The starting design is a 65-residue minibinder that lays two helices against a VCBS repeat-containing protein from Maribellus luteus, of which the sequence here may be a single domain. All structures and outcomes that follow are computer predictions, untested by experiment.

Target sequence: MFAQDIEFQKKSLECDFENVIHFSIDESIIADFNGDGINDTAVFRKENKTSGIIIKHGQTEETVSLGFGKDFAHLTDFNWVDFWGLVKDSTTYEMVFNETDILGDTIISLKNPSIVVRKEEAGGGVITLKNGIYIWIHQSD

Starting binder sequence: LDELLEEYKFLRAEYKAARERYREARDSGDADAEELRELRVKQFERRIEARKAFKELRRARQAAQ

Co-folded model of the target and the binder:
């Protein structure tokens, strides 16, 4: 990955987040994603024609798989992702649409450190744990 | 508020057009590296402008409540 590519990716994240750390999809992300006080590990994996994110909870050893051909919100894979990151902000935004217009965005609370995934030229979304389930916060046009 | 919304809509449309031009050039395989870089930078700049306009609109909507 060229240095100029990383610079564009970091600026893209800094436009949308105040406390964010850029990672390449080859890098693991370590944070307390489930809020139990013990760091968890997220990895991005490509398998044949699909992809996904695997999160291992450090306290319980529980493994959560997102994508890999299974529904996660409107997604079945993460093949489109160029880079990802760790979001430590306590709030973020969710894009709200109607038929022909953007109504705006809403402010969403983030209780725990969260994962952002991005296509370089677009927004993408945030993955956060809510009520025991990882959910998608949509941030792309 | 109406002027801010129209400004945002304009910049969003400019961003989406620049994004599409970049994607078409990237996916075609015909554009050289310098052309791709220029299109990439332009769509990025348009995105930043659109996002700034949207934040201003959001701030104005909150102040009106």

The binder's first helix reaches from the target's strand residue I102 and loop residue D141 to another loop at E121. Its second helix covers the target's helical F8, K11, S12 and C15, then continues to the strand at L103 to D105. Many binder arginines pair with target acids, including D5, D16, D105 and E120.

Each step applies substitutions to the running best and is compared with it. Only improvements are carried forward.

## Step 1: position 5

Q: What does L to W at position 5, in the first helix, do?

A: The modelled interface improves, and W5 enters the running best. The leucine has no steady contact, whereas the tryptophan lies against the target's I102, L103 and G104, probably because its broad ring can reach that strand. The binder also shifts, and its Y8 gains a hydrogen bond to the target's D141.

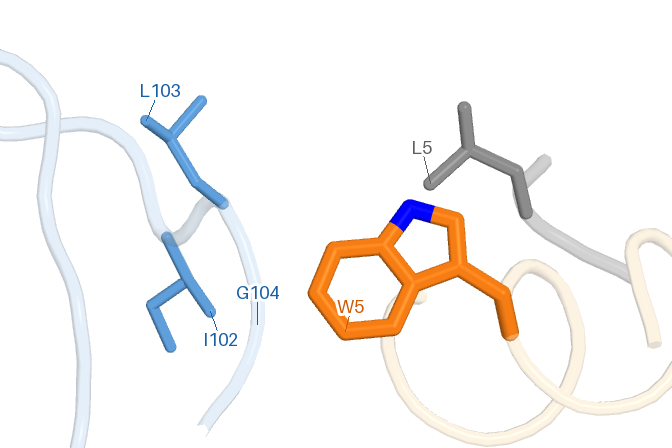
L to W at position 5 beside target I102, L103 and G104, with the old side chain gray, the new one orange and target residues blue. Here and below, any dashes link polar atoms that lie close in one sampled model; the text follows the consensus of the predictions, so the two can differ.

## Step 2: positions 47 and 54

Q: How does the second helix take R to W at position 47 with F to K at position 54?

A: The result is a poorer predicted binder. W47 still touches the target's E121 and A122 but cannot keep the arginine's salt bridge to D141. K54 pairs with that acid instead, abandoning the phenylalanine's packing on target Y93, M95 and D105. The pose moves, and either substitution could be responsible.

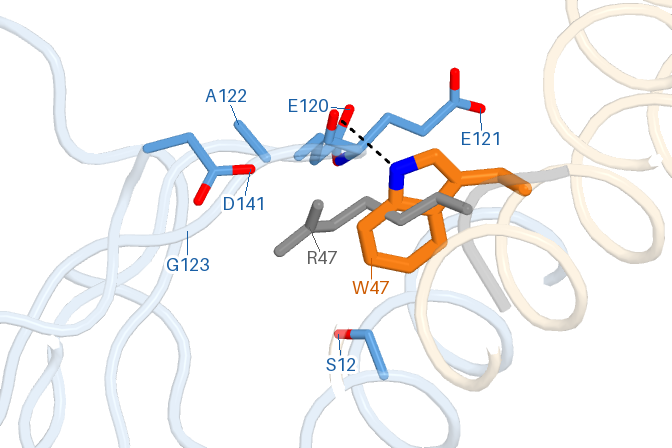
R to W at position 47, with target S12, E121, A122 and D141.

## Step 3: position 61

Q: What follows from R to W at position 61, late in the second helix?

A: The design is far less likely to bind, by the model. R61 forms a salt bridge with the target's D105, which a bulky, neutral ring cannot do. That loss may matter, but the variant has no reliable placement from which to read a cause.

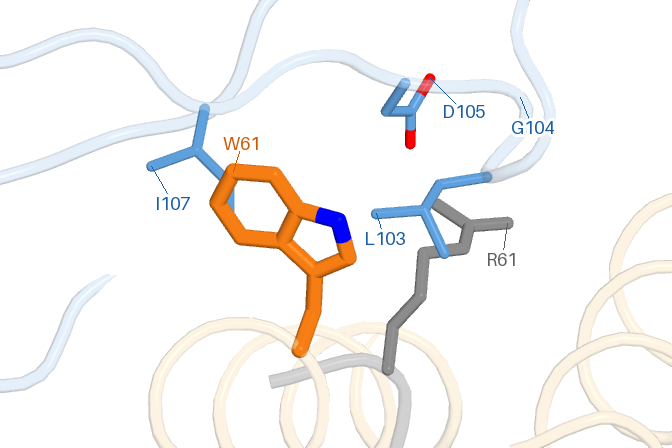
R to W at position 61, near target L103, G104, D105 and I107.

## Step 4: positions 41 and 58

Q: What about V to H at position 41 and R to W at position 58, both in the second helix?

A: This pair scores far below the running best. V41 only grazes the target's Q4 and F8, while R58 hydrogen-bonds to the backbone of target D16 and rests on Y93. With both replaced, the model cannot place the binder with confidence, so the damage cannot be assigned.

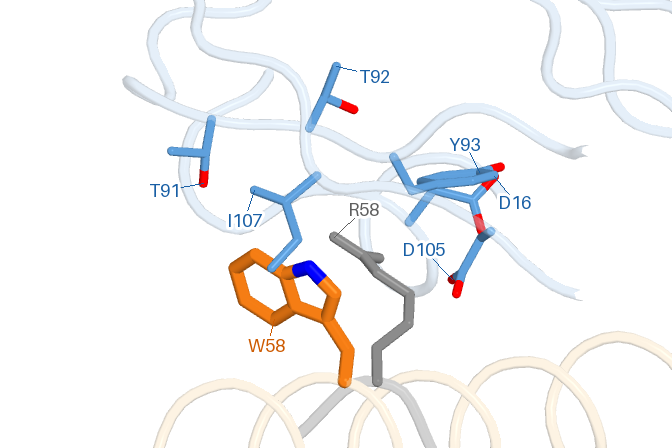
R to W at position 58, near target D16, Y93 and D105.

## Step 5: position 15

Q: How does Y to H at position 15, in the first helix, compare?

A: It gives a better predicted binder, and H15 is kept. Histidine retains the tyrosine's hydrogen bond to the backbone of target E121 without pressing against that residue. The binder's R19 now bonds to the same backbone, so the smaller ring may let the helix meet this loop more comfortably.

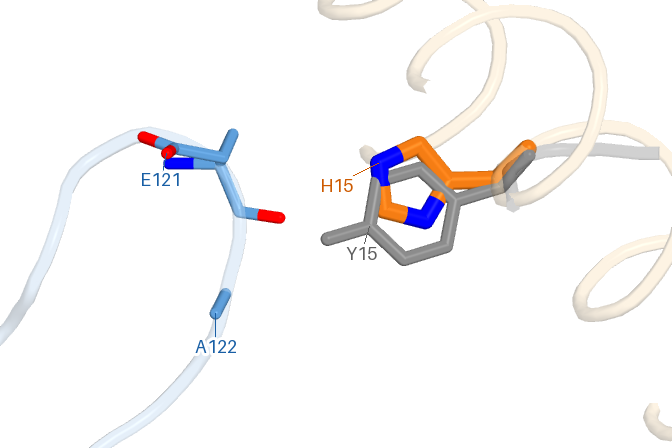
Y to H at position 15, beside target E121 and A122.

## Step 6: position 12

Q: What happens with Y in place of R at position 12, in the first helix?

A: R to Y at position 12 makes the modelled interface deteriorate. Both side chains touch the target's I102 and D141 and hydrogen-bond to the D141 backbone, so their own contacts explain little. Nearby, the binder's Y8 loses its hydrogen bond to D141.

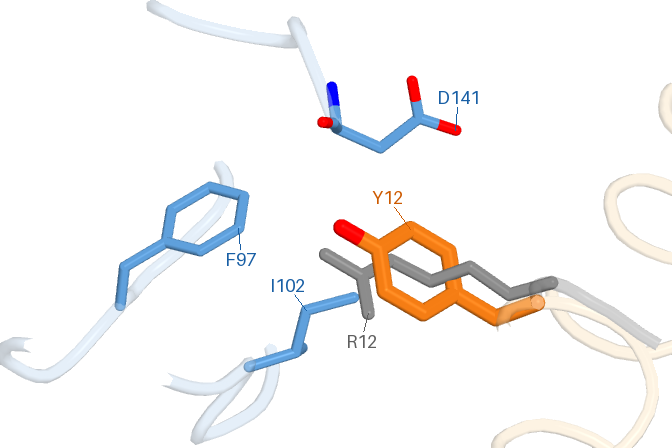
R to Y at position 12, among target F97, I102 and D141.

## Step 7: position 12 again

Q: And R to K at position 12?

A: This too scores below the running best. Lysine keeps the charge and the contacts with target I102 and D141, yet the binder's W5 slips off target L103 and G104. Since neither tyrosine nor lysine matches arginine, its combination of reach and a flat, charged tip may be what suits this site.

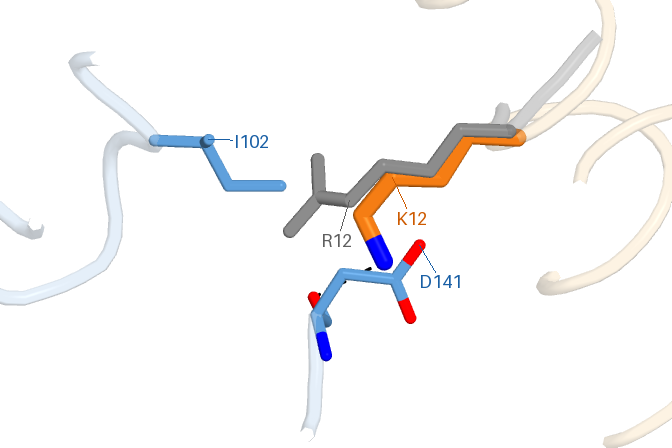
R to K at position 12, beside target I102 and D141.

## Step 8: position 8

Q: What is the effect of Y to R at position 8, in the first helix?

A: By the model, the design becomes less likely to bind. Y8 leans on the target's I102 and hydrogen-bonds to D141, whereas R8 only bonds to the I102 backbone, and the pose shifts. An aromatic ring is probably the better cover for the nonpolar isoleucine.

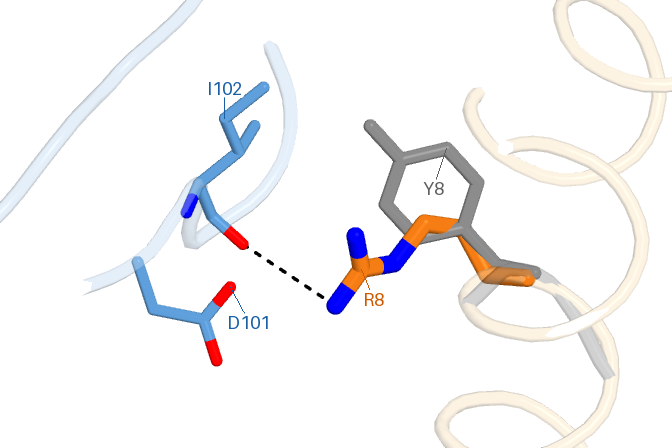
Y to R at position 8 near target D101 and I102, with the old binder laid onto the new pose.

## Step 9: position 55

Q: Where does K to Q at position 55, in the second helix, leave the design?

A: It scores about level with the running best, so K55 stays. The lysine touches the target's C15, bonds to the E14 backbone and pairs with E18. Glutamine trades these for a hydrogen bond to target D16, while the binder's R58 gains a salt bridge to target D105. Gains and losses may cancel.

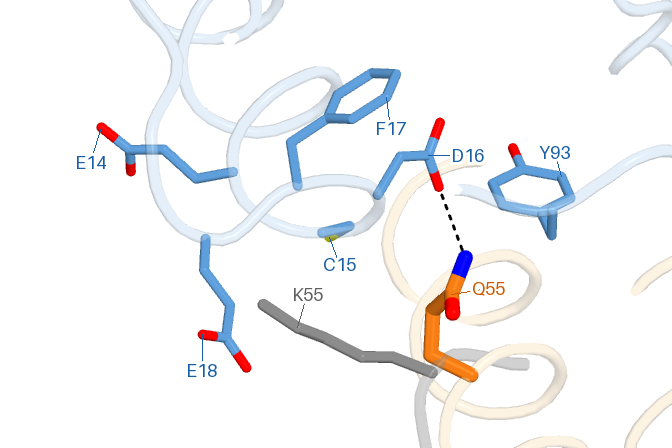
K to Q at position 55, with target E14, C15, D16 and E18.

## Step 10: positions 58 and 62

Q: What comes of R to K at position 58 and Q to N at position 62, toward the binder's end?

A: The modelled interface deteriorates sharply. K58 leaves the target's D16 and Y93 for the D105 backbone, and the shorter N62 loses a faint touch on target I107. The binder shifts, weakening the hold of its W5 and Y8 on the target strand. Position 58 has more contact to lose, but its effect is not isolated.

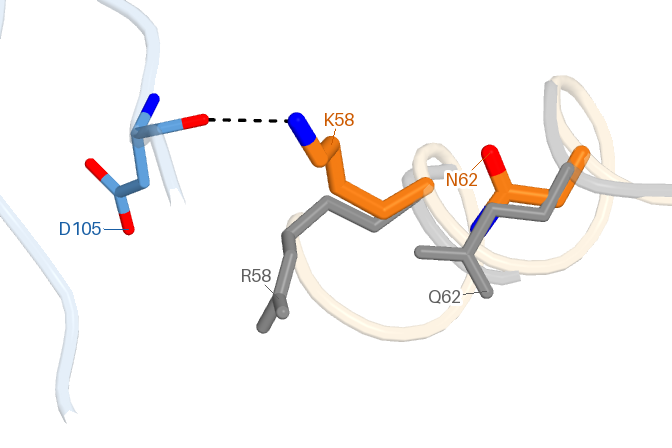
R to K at position 58 and Q to N at position 62, with target D105 and the old binder laid onto the new pose.

## Step 11: position 51

Q: How does the design fare with R to H at position 51, in the second helix?

A: It is a poorer predicted binder. R51 forms salt bridges with the target's D16 and D141 and a hydrogen bond with Y93. H51 keeps a hydrogen bond to D16 and settles against target S140 and D141, while the binder's Y8 and R12 lose their hydrogen bonds to D141. The rigid ring may disturb that shared site.

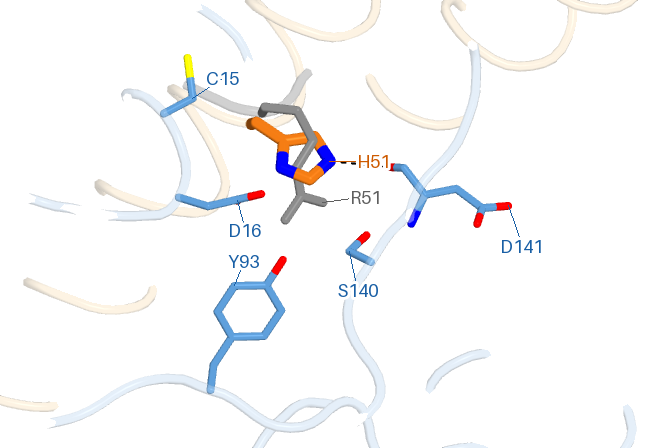
R to H at position 51, among target C15, D16, Y93, S140 and D141.

## Step 12: positions 44 and 59

Q: What do F to Y at position 44 and R to G at position 59 do in the second helix?

A: Together they score far below the running best. Y44 stays on the target's F8 and adds a hydrogen bond to E120, but leaves E121. G59 removes a salt bridge to target E18, and glycine tends to destabilize helices. Either change could account for the drop.

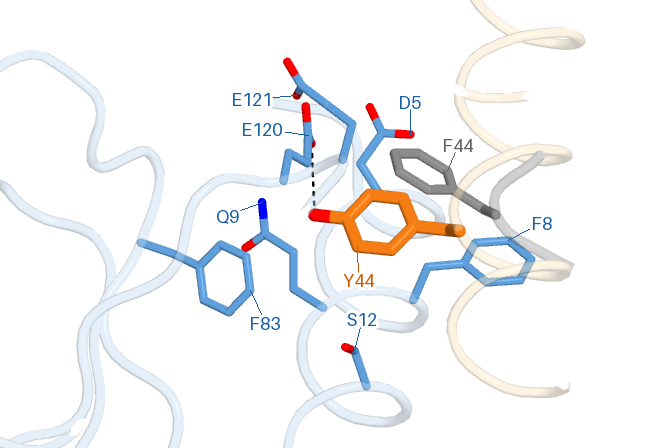
F to Y at position 44, with target F8, S12, E120 and E121.

## Step 13: positions 44 and 57

Q: What about F to L at position 44 with L to F at position 57, in the same helix?

A: The design is more likely to bind, by the model, and both substitutions are carried forward. L44 keeps the packing on target F8, E120 and E121, so a ring seems unnecessary there. F57 brushes target D105, where leucine has no steady contact, and the binder's K9 now meets target I102. These modest changes do not reveal which substitution helps.

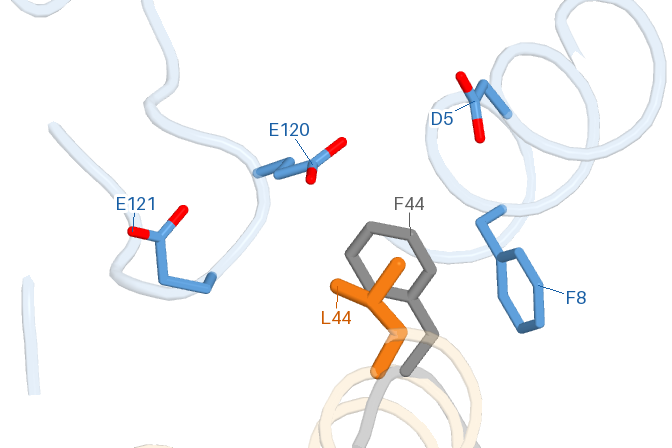
F to L at position 44, with target D5, F8, E120 and E121.

## Step 14: positions 43 and 48

Q: How do Q to T at position 43 and I to V at position 48, midway along the second helix, compare?

A: The modelled interface deteriorates. T43 sits against the target's E121, which glutamine only skims, and V48 trades target K11 and S12 for C15. The binder's R19 and L44 both lose contacts with E121, hinting that this loop fits less well, though the two substitutions are not separated here.

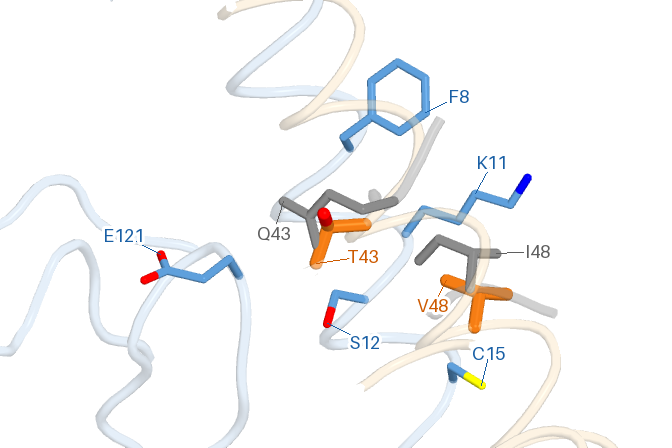
I to V at position 48 and Q to T at position 43, with target K11, S12, C15 and E121.

## Step 15: position 47

Q: What does R to L at position 47 do alone?

A: It yields a poorer predicted binder. Leucine still touches the target's E121 but loses A122 and the salt bridge to D141. Although the binder's R12 and R19 pick up salt bridges to that acid, a long, positive side chain seems to suit this spot, consistent with step 2.

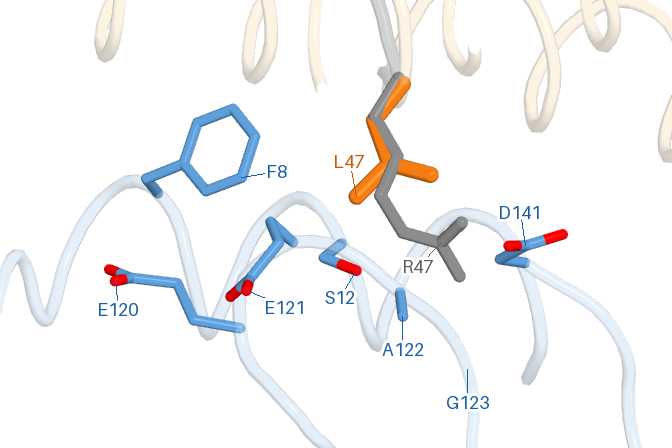
R to L at position 47, with target E121, A122 and D141.

## Step 16: positions 8 and 41

Q: What follows from Y to F at position 8 and V to I at position 41, one in each helix?

A: Predicted binding is essentially unchanged, and neither is kept. F8 of the binder still covers the target's I102 but has no hydroxyl to bond with D141. I41, like valine, barely reaches the target helix. Alongside step 8, this suggests that the ring matters more than the hydroxyl.

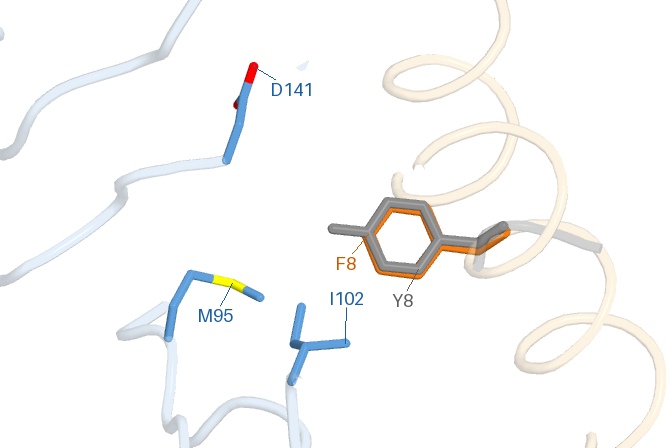
Y to F at position 8, with target M95, I102 and D141.

## Step 17: positions 40 and 51

Q: How does the second helix respond to R to K at position 40 and R to Q at position 51?

A: The pair scores above the running best, and both are kept. K40 preserves the salt bridges to target D5 and E120. Q51 gives up arginine's salt bridges but hydrogen-bonds to target S12 and D16 while packing on S12 and C15. The binder's R37 also engages target F2, Q4 and D5.

The credit cannot be divided, but position 51 evidently needs no charge in this pairing. A flexible amide may fit the target helix better than the histidine of step 11.

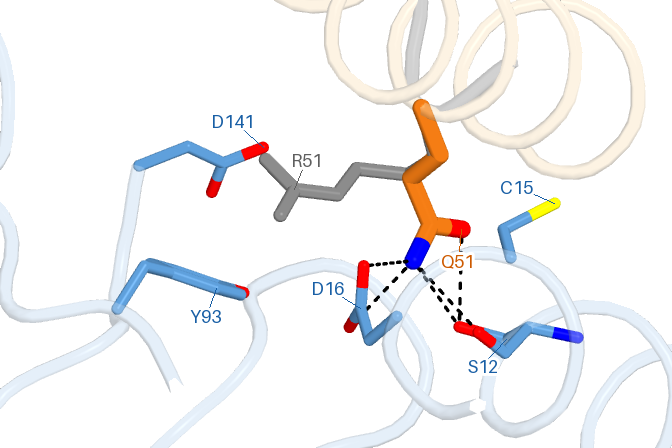
R to Q at position 51, with target S12, C15, D16, Y93 and D141.

## Step 18: positions 9 and 48

Q: What happens with K to L at position 9, in the first helix, and I to V at position 48, in the second?

A: The modelled interface holds about steady, so the running best stands. L9 has less contact with the target's I102 than lysine does, and V48 keeps target K11 but loses S12. The binder's R61 gains contact with target I107, perhaps compensating. Valine at 48 thus appears tolerable, at least here.

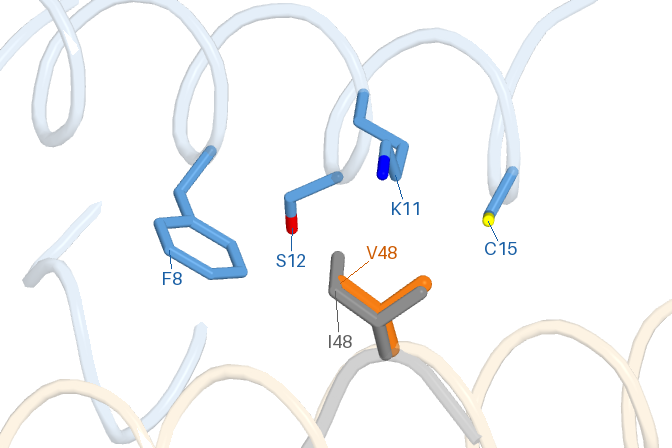
I to V at position 48, with target F8, K11, S12 and C15.

## The final design

The overall best comes from step 17 and carries W5, H15, K40, L44, Q51 and F57. It is a far better predicted binder than the start, with a confidently modelled interface.

Final binder sequence: LDELWEEYKFLRAEHKAARERYREARDSGDADAEELRELKVKQLERRIEAQKAFKEFRRARQAAQ

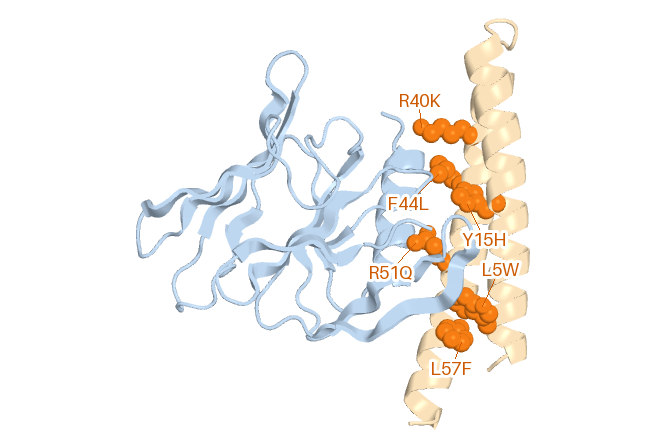
The final complex, with the target pale blue, the binder pale orange and side chains that differ from the start as orange spheres.

## What this target wants

Along the first helix, the predictions favor covering the target's I102 strand with tryptophan at binder position 5, an aromatic ring at 8 and arginine at 12. Histidine at 15 suits the backbone of the target's E121 loop.

Along the second, they favor positive side chains facing target acids: binder position 40 toward D5 and E120, R47 toward D141, and R61 toward D105. Nonpolar residues at 44, 48 and 54 pack on target F8, K11 and Y93 respectively. Leucine at 44 and a hydrogen-bonding glutamine at 51 both work in the model, though each arrives with a second substitution.

The predictions argue against replacing the binder's R12 or R47, and against arginine at 8, histidine at 51 or tryptophan at 61. Keeping R58 and avoiding glycine at 59 also look prudent, although that evidence comes only from paired substitutions.